Side-chain swaps in an antibody against a Flavobacteriaceae copper chaperone

The starting design is an antibody Fv that sits across a helix and the neighbouring strands of a Flavobacteriaceae copper chaperone. The target sequence may represent just one domain of that protein.

Target: MRTTFEFQPKKSGINERALLDKLHNLPNIWNTTLDMDNASISFEYLTTSDLEVVRRELHELGCSVINDTGRFDIPENHP

Starting design: VH: QVQLQQPGAEVVKPGASVRLSCKASGYNVLYYDLNWVKQRPGQGLEWIGNIAFYSGKTNHNEKFKSKATLTADTSSSTAYMQLSSLTSDDSAVYYCARISSTFSEFAYWGQGTTLTVSS VL: DVQMTQSPASLSVSVGETVTITCRASENINNNLAWYQQKQGKSPQLLVYAASNLAAGVPSRFSGSGSGTQYSLKINSLQSEDFGSYYCQHYMPPTRTFGSGTKLEIK

Folding the sequences together gives this model.
């Protein structure tokens, strides 16, 4: 499954390298894409538990997830 | 513009190895995995695997796990696939492909490298 | 392993006819399905993503539909440039599987 998280960074901005390091070290996460202009990440995941791991790790990096717009198992989030 | 550049043809002998290349341009390669696809003459498409430029992490179709070794060089924006112990079954067109920014479908394709394994 | 069963294997039709190609997955793929067109000697090109969304520049005579395990590509008012091969593909991570393909020949 693939999804997109939109997030709200802290005022100090986002450490792009820390984001990429974190996501690439997570099990069951693949094909991470980053759109810094729109403050969003997209990634492939195995289970819904993996989504919550990503959400938590982003939060620890100062990025609060505000929307999940890419999940196909939530029809109102499809473009 | 996203572009994936591949050499047009390679001819090799049975039992040898070959390294195929795919040079990416027009995007940040650290953000996207590079995928490889096989198509034998007159046959369908088979996904081989992918590699992340950032980490070197790979996933393989189990069928190709021992046949294909995937590597990437971020400084040249080039992904590589080494095929070992070549047989006539390895004669095919090999594509590289990249996903779209939002979903996992292959939105961008290289032109393909035609590999011919012949004595 | 998610298996993809695509039918028909080949189809011979006239310009102006309507064509439907089907793809069945061995398990629910949650609309993680794409359709590609490949003309002879060329790379595949994306037609449809997420089961029903047309890729940019794809004519509106193409449409994708389906859910769960059953998916279809429909071509209305077939044009001469539509001949070639068509492939479905699931992209349920971490793997991907293509259907066996449908060769569309214009009668």

Residues are numbered sequentially along each chain, not by an antibody scheme. All structures and outcomes here come from computation, with no experimental measurement behind them.

On the target's helix, heavy Y31 hydrogen-bonds to E16, while heavy Y54 lies against L20, D21 and H24. Heavy Y32 rests on target T33, and heavy D33 and I99 meet target N31. In CDR-H3, the heavy T102 backbone bonds to target R2 and heavy S104 to target E44. Light R96 forms a salt bridge with that same E44, and light P93 and P94 lean on target W30. Each variant is made from, and compared with, the best design so far, called the template.

1. What does heavy I99Y do at the base of CDR-H3? It is predicted to stabilize the complex. The isoleucine touches only target N31, whereas the tyrosine also reaches target R2 and T32 and hydrogen-bonds to the T32 backbone. The pose shifts, and heavy Y31 gains a backbone bond to target L34. A longer side chain with a polar tip seems to suit this polar patch. Y99 joins the template.

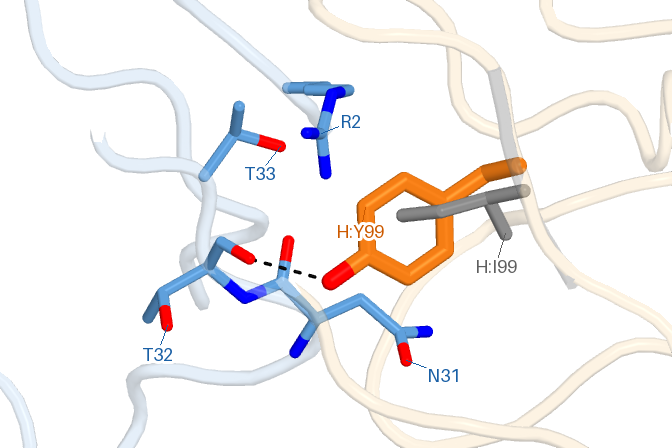
Heavy I99Y near target R2, N31, T32 and T33, with the old side chain gray, the new one orange and the target's residues blue. Dashes in these pictures mark polar contacts in a single prediction; the text counts only contacts that most of the models share.

2. How does light P94R fare in CDR-L3? The modelled interaction stays about the same. Arginine lies against target W30, as proline does. The binder moves, bringing heavy L30 against target L20 but costing heavy K57 its bond to the target L26 backbone. Gains and losses may cancel, and the template keeps P94.

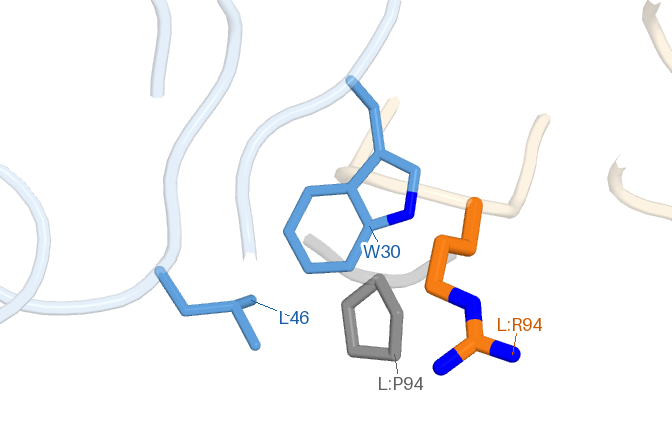
Light P94R with target W30 and L46.

3. What happens with heavy Y31F, which removes a hydroxyl from CDR-H1? The modelled interaction gets much weaker, and the binder can no longer be placed reliably. Y31 contacts target E16, L34 and M36 and hydrogen-bonds to E16. Phenylalanine keeps the ring but cannot donate a bond to a carboxylate, so the hydroxyl is probably what matters.

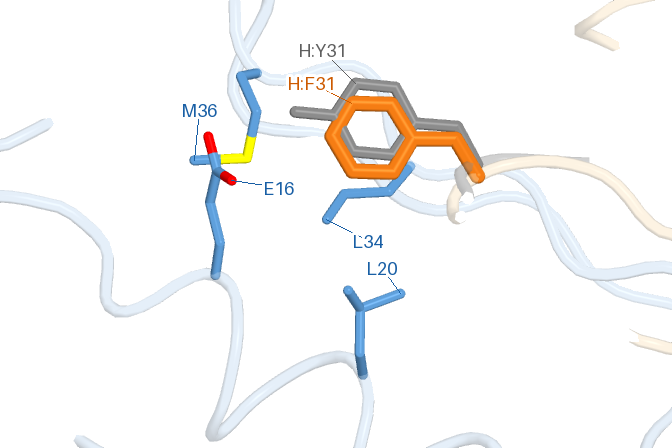
Heavy Y31F with target E16, L20, L34 and M36.

4. What is the effect of heavy N35R, at the end of CDR-H1? A large destabilization is predicted, with no dependable binding arrangement. In the template, heavy N35 hydrogen-bonds to target N31. Arginine is much longer and charged, and may not fit where a compact amide does.

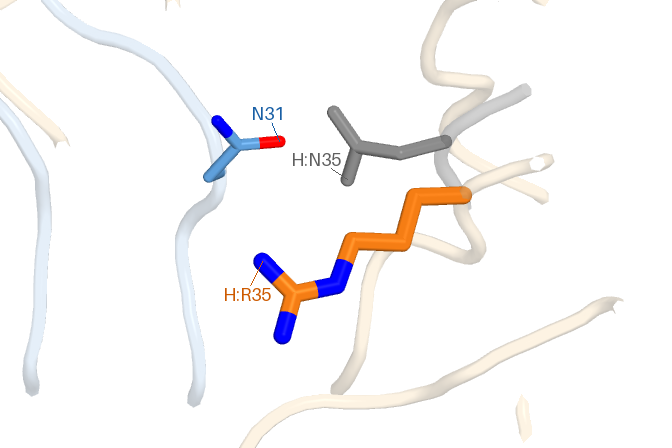
Heavy N35R with target N31.

5. How does the complex respond to heavy Y32Q? Its predicted stability falls sharply. The tyrosine rests on target T33, but the variant takes a different pose, in which glutamine only grazes target T48. A flexible amide is apparently a poor substitute for the broad ring.

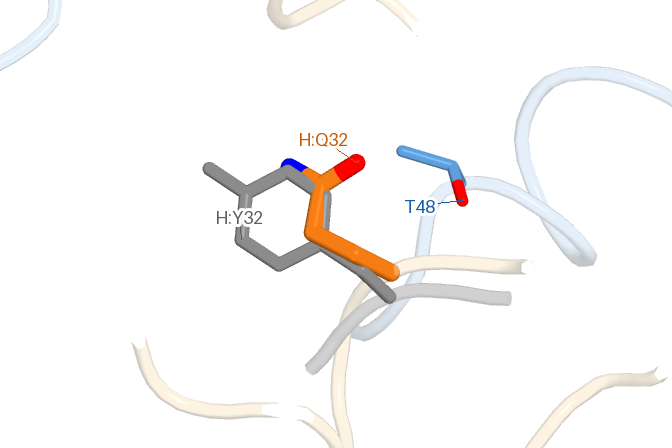
Heavy Y32Q with target T48, the old binder laid onto the new pose.

6. What follows from heavy T102E in the middle of CDR-H3? The swap is predicted to destabilize the complex severely, leaving the binder's position uncertain. T102 bonds to target R2 through its backbone. Glutamate might seem a natural partner for that arginine, but a backbone bond depends on loop shape, which replacing a small, branched residue could disturb.

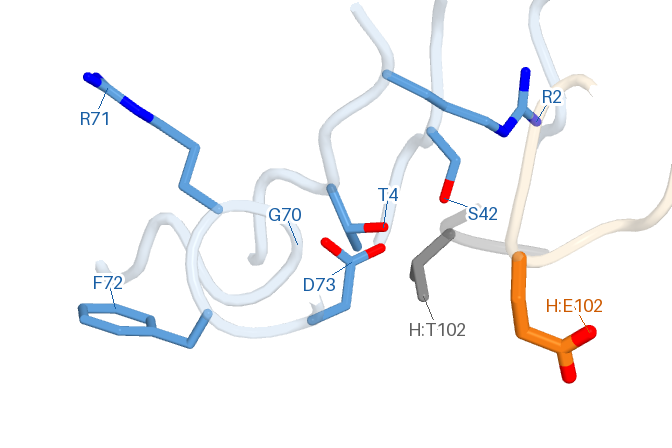
Heavy T102E with target R2, T4, S42 and R71 among the surrounding residues.

7. Where does heavy S104Q leave the design? The modelled interaction becomes far weaker, and no convincing pose emerges. Serine hydrogen-bonds to target E44. Glutamine can donate such a bond too, but its extra length probably does not fit the gap.

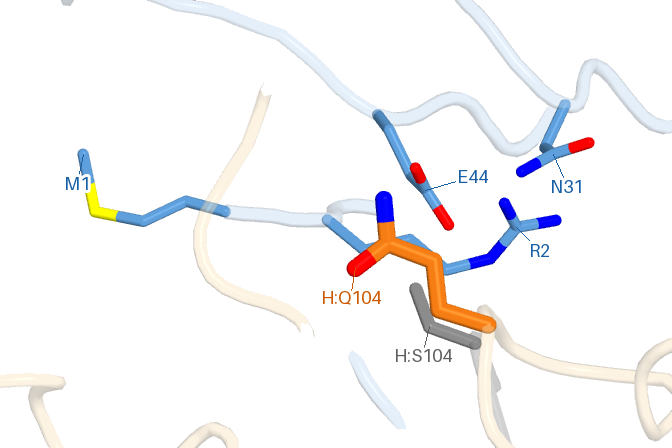
Heavy S104Q with target M1, R2, N31 and E44, the variant laid onto the earlier design's pose.

8. What does heavy S101F do against the target's strands? The modelled interaction gets stronger. Serine makes backbone bonds to target R2, T33 and S42. Phenylalanine keeps them and spreads its ring over target T33, L34, D35, S40, I41 and S42. This added coverage seems to outweigh the hydrogen bonds lost elsewhere, at heavy Y31, N35 and K57. F101 is carried forward.

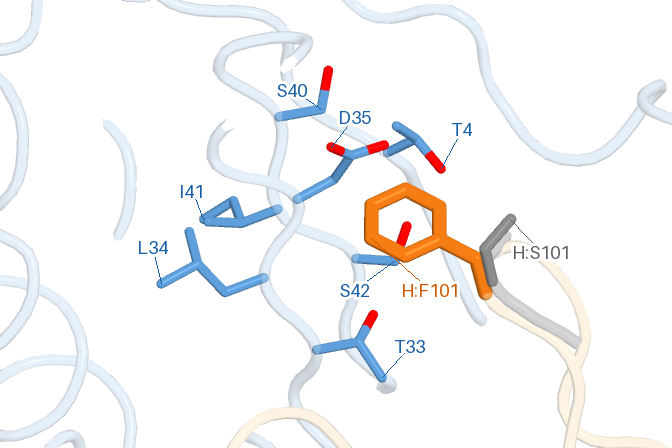
Heavy S101F with target T33, L34, D35, S40, I41 and S42.

9. How does heavy Y54D affect CDR-H2? It is predicted to destabilize the complex greatly, and the binder finds no well-defined position. Tyrosine covers target L20, D21 and H24 and hydrogen-bonds to D21. Aspartate gives up that covering surface and would bring a negative charge close to D21. Both changes could contribute.

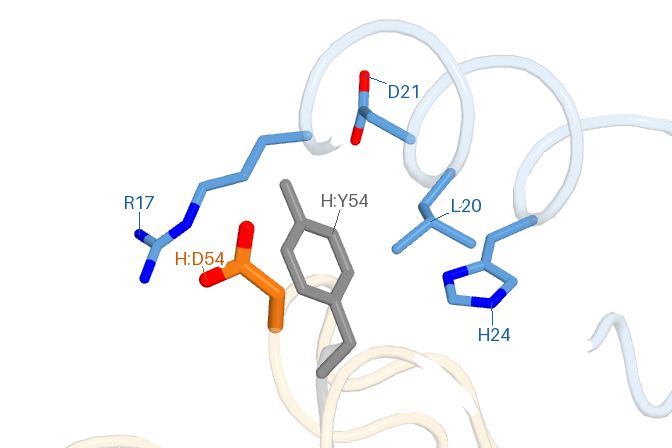
Heavy Y54D with target R17, L20, D21 and H24.

10. What comes of heavy F103E in CDR-H3? The complex is predicted to be more stable. Phenylalanine lies against target R71 and F72, while glutamate merely brushes target R2. Elsewhere, heavy Y54 gains a bond to the target R17 backbone. The local contacts do not explain the gain, although a negative charge may be welcome near these arginines. The template takes E103.

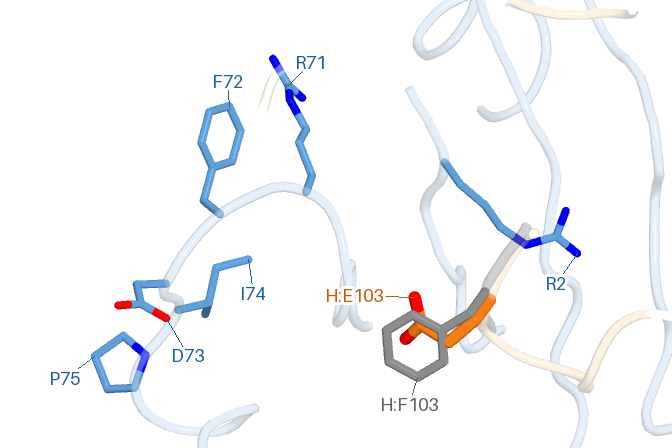
Heavy F103E with target R2, R71, F72 and nearby residues.

11. What happens when heavy Y32L puts an aliphatic side chain in CDR-H1? The modelled interaction weakens greatly. Leucine still touches target T33, as tyrosine does, though heavy F101 loses contact with target L34. So small a change hardly accounts for the size of the drop. Together with Y32Q, it suggests a need for the tyrosine ring, perhaps to support neighbouring loops.

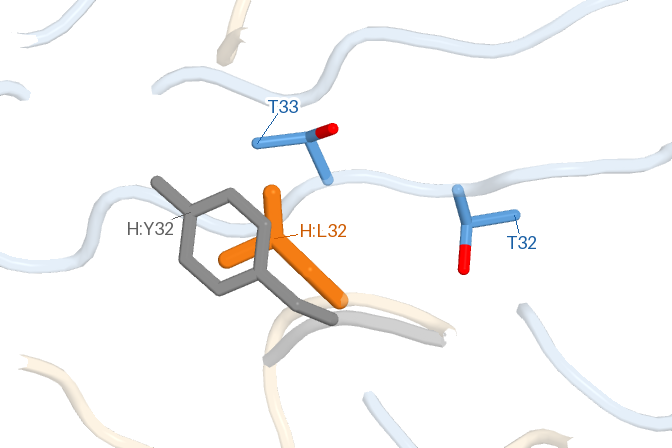
Heavy Y32L with target T32 and T33.

12. How does heavy Y99R compare with the template? It is predicted to be strongly destabilizing. By now Y99 lies against target N31 and hydrogen-bonds to it. Arginine bonds to the N31 backbone and to target T33, but also puts its positive charge beside target R2. The pose shifts, and heavy N50 and K57 lose bonds to target N31 and N25 respectively. Repulsion and displacement plausibly outweigh the new contacts, even a salt bridge from heavy E103 to target R71.

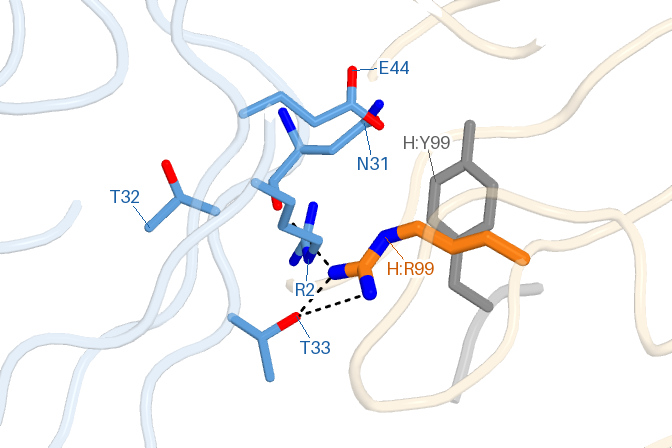
Heavy Y99R with target R2, N31, T32, T33 and E44.

13. What does heavy Y54A do at the target's helix? The modelled interaction is far weaker. Alanine still touches target L20 and makes a backbone bond to target R17, but the tyrosine's contacts with D21 and H24 are gone. Heavy A52, S55 and K57 make new contacts with H24 without making up the loss. Since a neutral swap also fares badly, losing the tyrosine may explain Y54D even without charge repulsion.

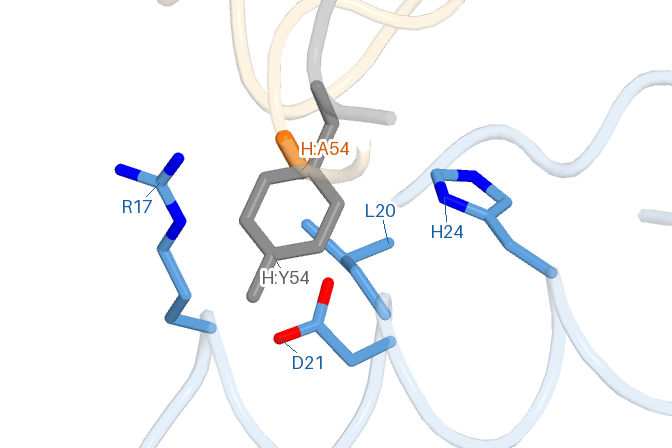
Heavy Y54A with target R17, L20, D21 and H24.

14. What is the result of heavy F101T? Predicted stability drops steeply, and the binder's placement becomes unreliable. F101 covers the strand surface from target T4 across to D35 and S42, which threonine is too small to do. Size is probably not the whole reason, since serine holds a pose here in earlier designs. Branching next to the backbone may also disturb the loop's hydrogen bonds.

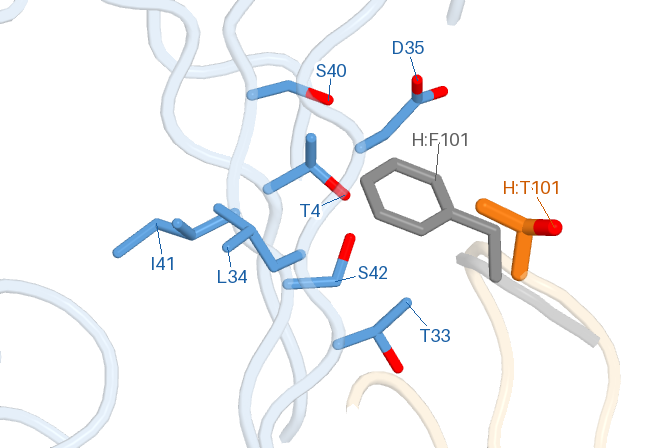
Heavy F101T with target T4, T33, L34, D35, S40, I41 and S42.

15. How does heavy N50Y play out at the start of CDR-H2? A large loss of stability is predicted. The asparagine hydrogen-bonds to target N31, while tyrosine makes only glancing contact with target W30 and N31. The ring appears to give up a well-placed polar bond for little in return.

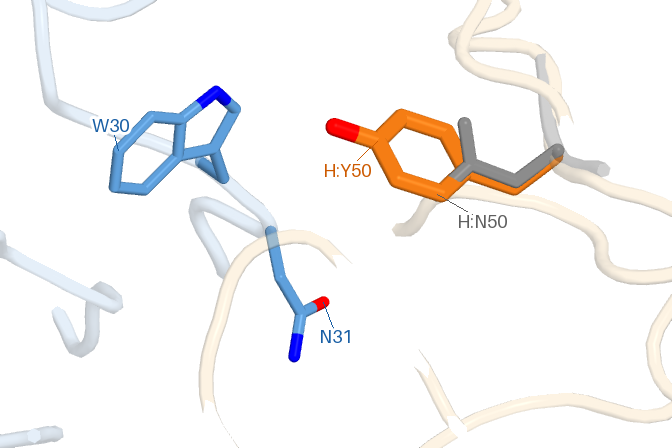
Heavy N50Y with target W30 and N31.

16. What about heavy F101L? The modelled interaction gets weaker, though less drastically than with threonine. Leucine preserves the backbone bonds to target R2, T33 and S42, but of the surface under the phenylalanine ring it touches only D35. A broad, flat side chain seems to matter more than hydrophobicity alone.

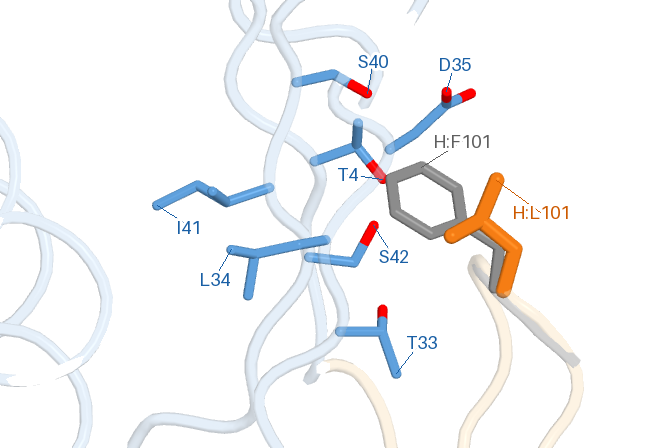
Heavy F101L with target T4, T33, L34, D35, S40, I41 and S42.

17. What does light P94R do in a template that now carries heavy S101F/F103E? This time it is predicted to stabilize the complex. Arginine keeps proline's contact with target W30 and adds a backbone hydrogen bond to target E44, plausibly through the backbone NH that proline lacks. As the pose shifts, light P93 leaves target W30 and E44. Heavy E103 forms a salt bridge with target R71, heavy L30 meets target L20, and heavy Y31 regains its backbone bond to target L34. The swap's value evidently depends on the rest of the design, and R94 is kept.

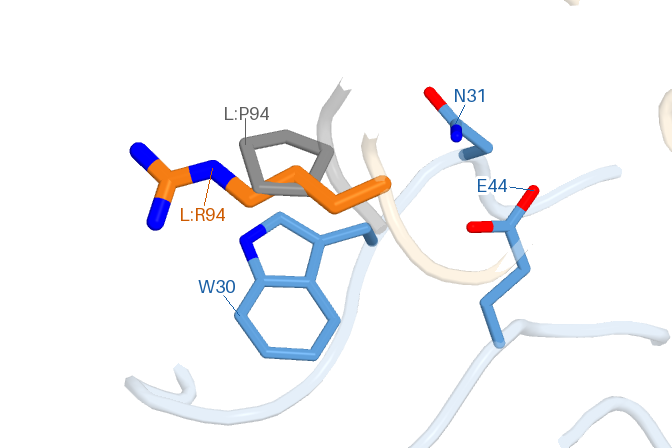
Light P94R with target W30, N31 and E44.

18. How does light R96Y change CDR-L3's hold on the target? The modelled interaction gets much weaker. Arginine forms a salt bridge with target E44, whereas tyrosine hydrogen-bonds to target N31. Heavy Y31, N50 and K57 each lose a hydrogen bond as well. The charge pair probably helps to position the whole binder.

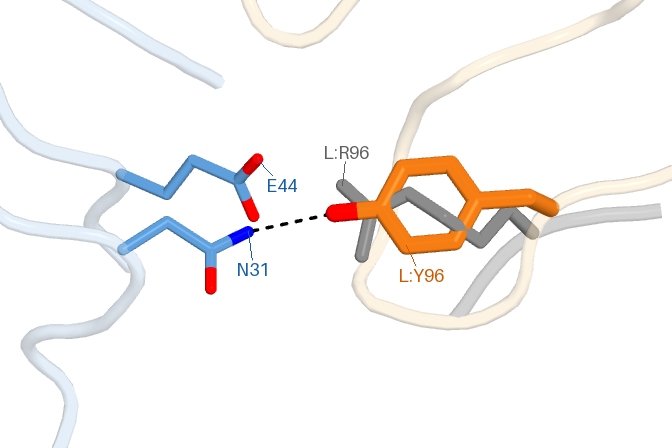
Light R96Y with target N31 and E44.

The best design overall is variant 17, which combines heavy I99Y/S101F/F103E with light P94R. It is predicted to form a far more stable complex than the starting design, and its interface is modelled with confidence.

Final design: VH: QVQLQQPGAEVVKPGASVRLSCKASGYNVLYYDLNWVKQRPGQGLEWIGNIAFYSGKTNHNEKFKSKATLTADTSSSTAYMQLSSLTSDDSAVYYCARYSFTESEFAYWGQGTTLTVSS VL: DVQMTQSPASLSVSVGETVTITCRASENINNNLAWYQQKQGKSPQLLVYAASNLAAGVPSRFSGSGSGTQYSLKINSLQSEDFGSYYCQHYMPRTRTFGSGTKLEIK

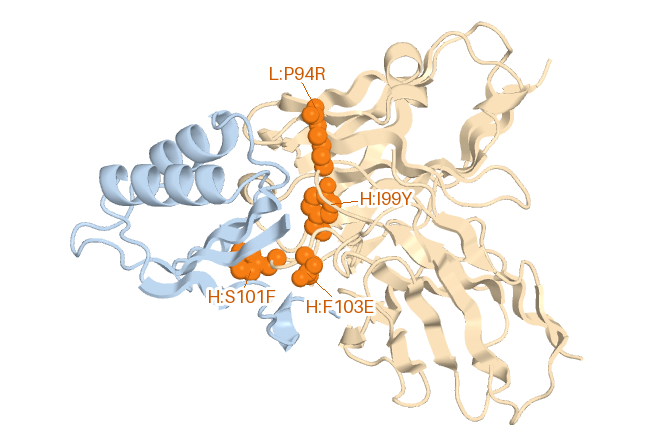
The whole final complex, with the target pale blue, the binder pale orange and the side chains that differ from the start as orange spheres.

What does this target want from a binder? The predictions favor aromatic side chains over its helix and strands. Heavy Y31 offers a hydroxyl to target E16, heavy Y54 covers target L20, D21 and H24, and heavy Y32 rests on target T33. Heavy F101 lays a flat ring across the strands while its backbone bonds to target R2, T33 and S42. Around target N31, the preference is for neutral hydrogen-bonding groups of the right length: tyrosine at heavy 99 and asparagine at heavy 35 and 50.

At the charged sites, the predictions favor light R96 paired with target E44, supported by a small heavy S104 and the backbone of light R94. They also favor glutamate at heavy 103, which ends up paired with target R71, and retaining threonine at heavy 102. They argue against replacing the rings with smaller side chains, removing the heavy Y31 hydroxyl, enlarging the compact polar residues, giving up the salt bridge to target E44, or placing a positive charge beside target R2.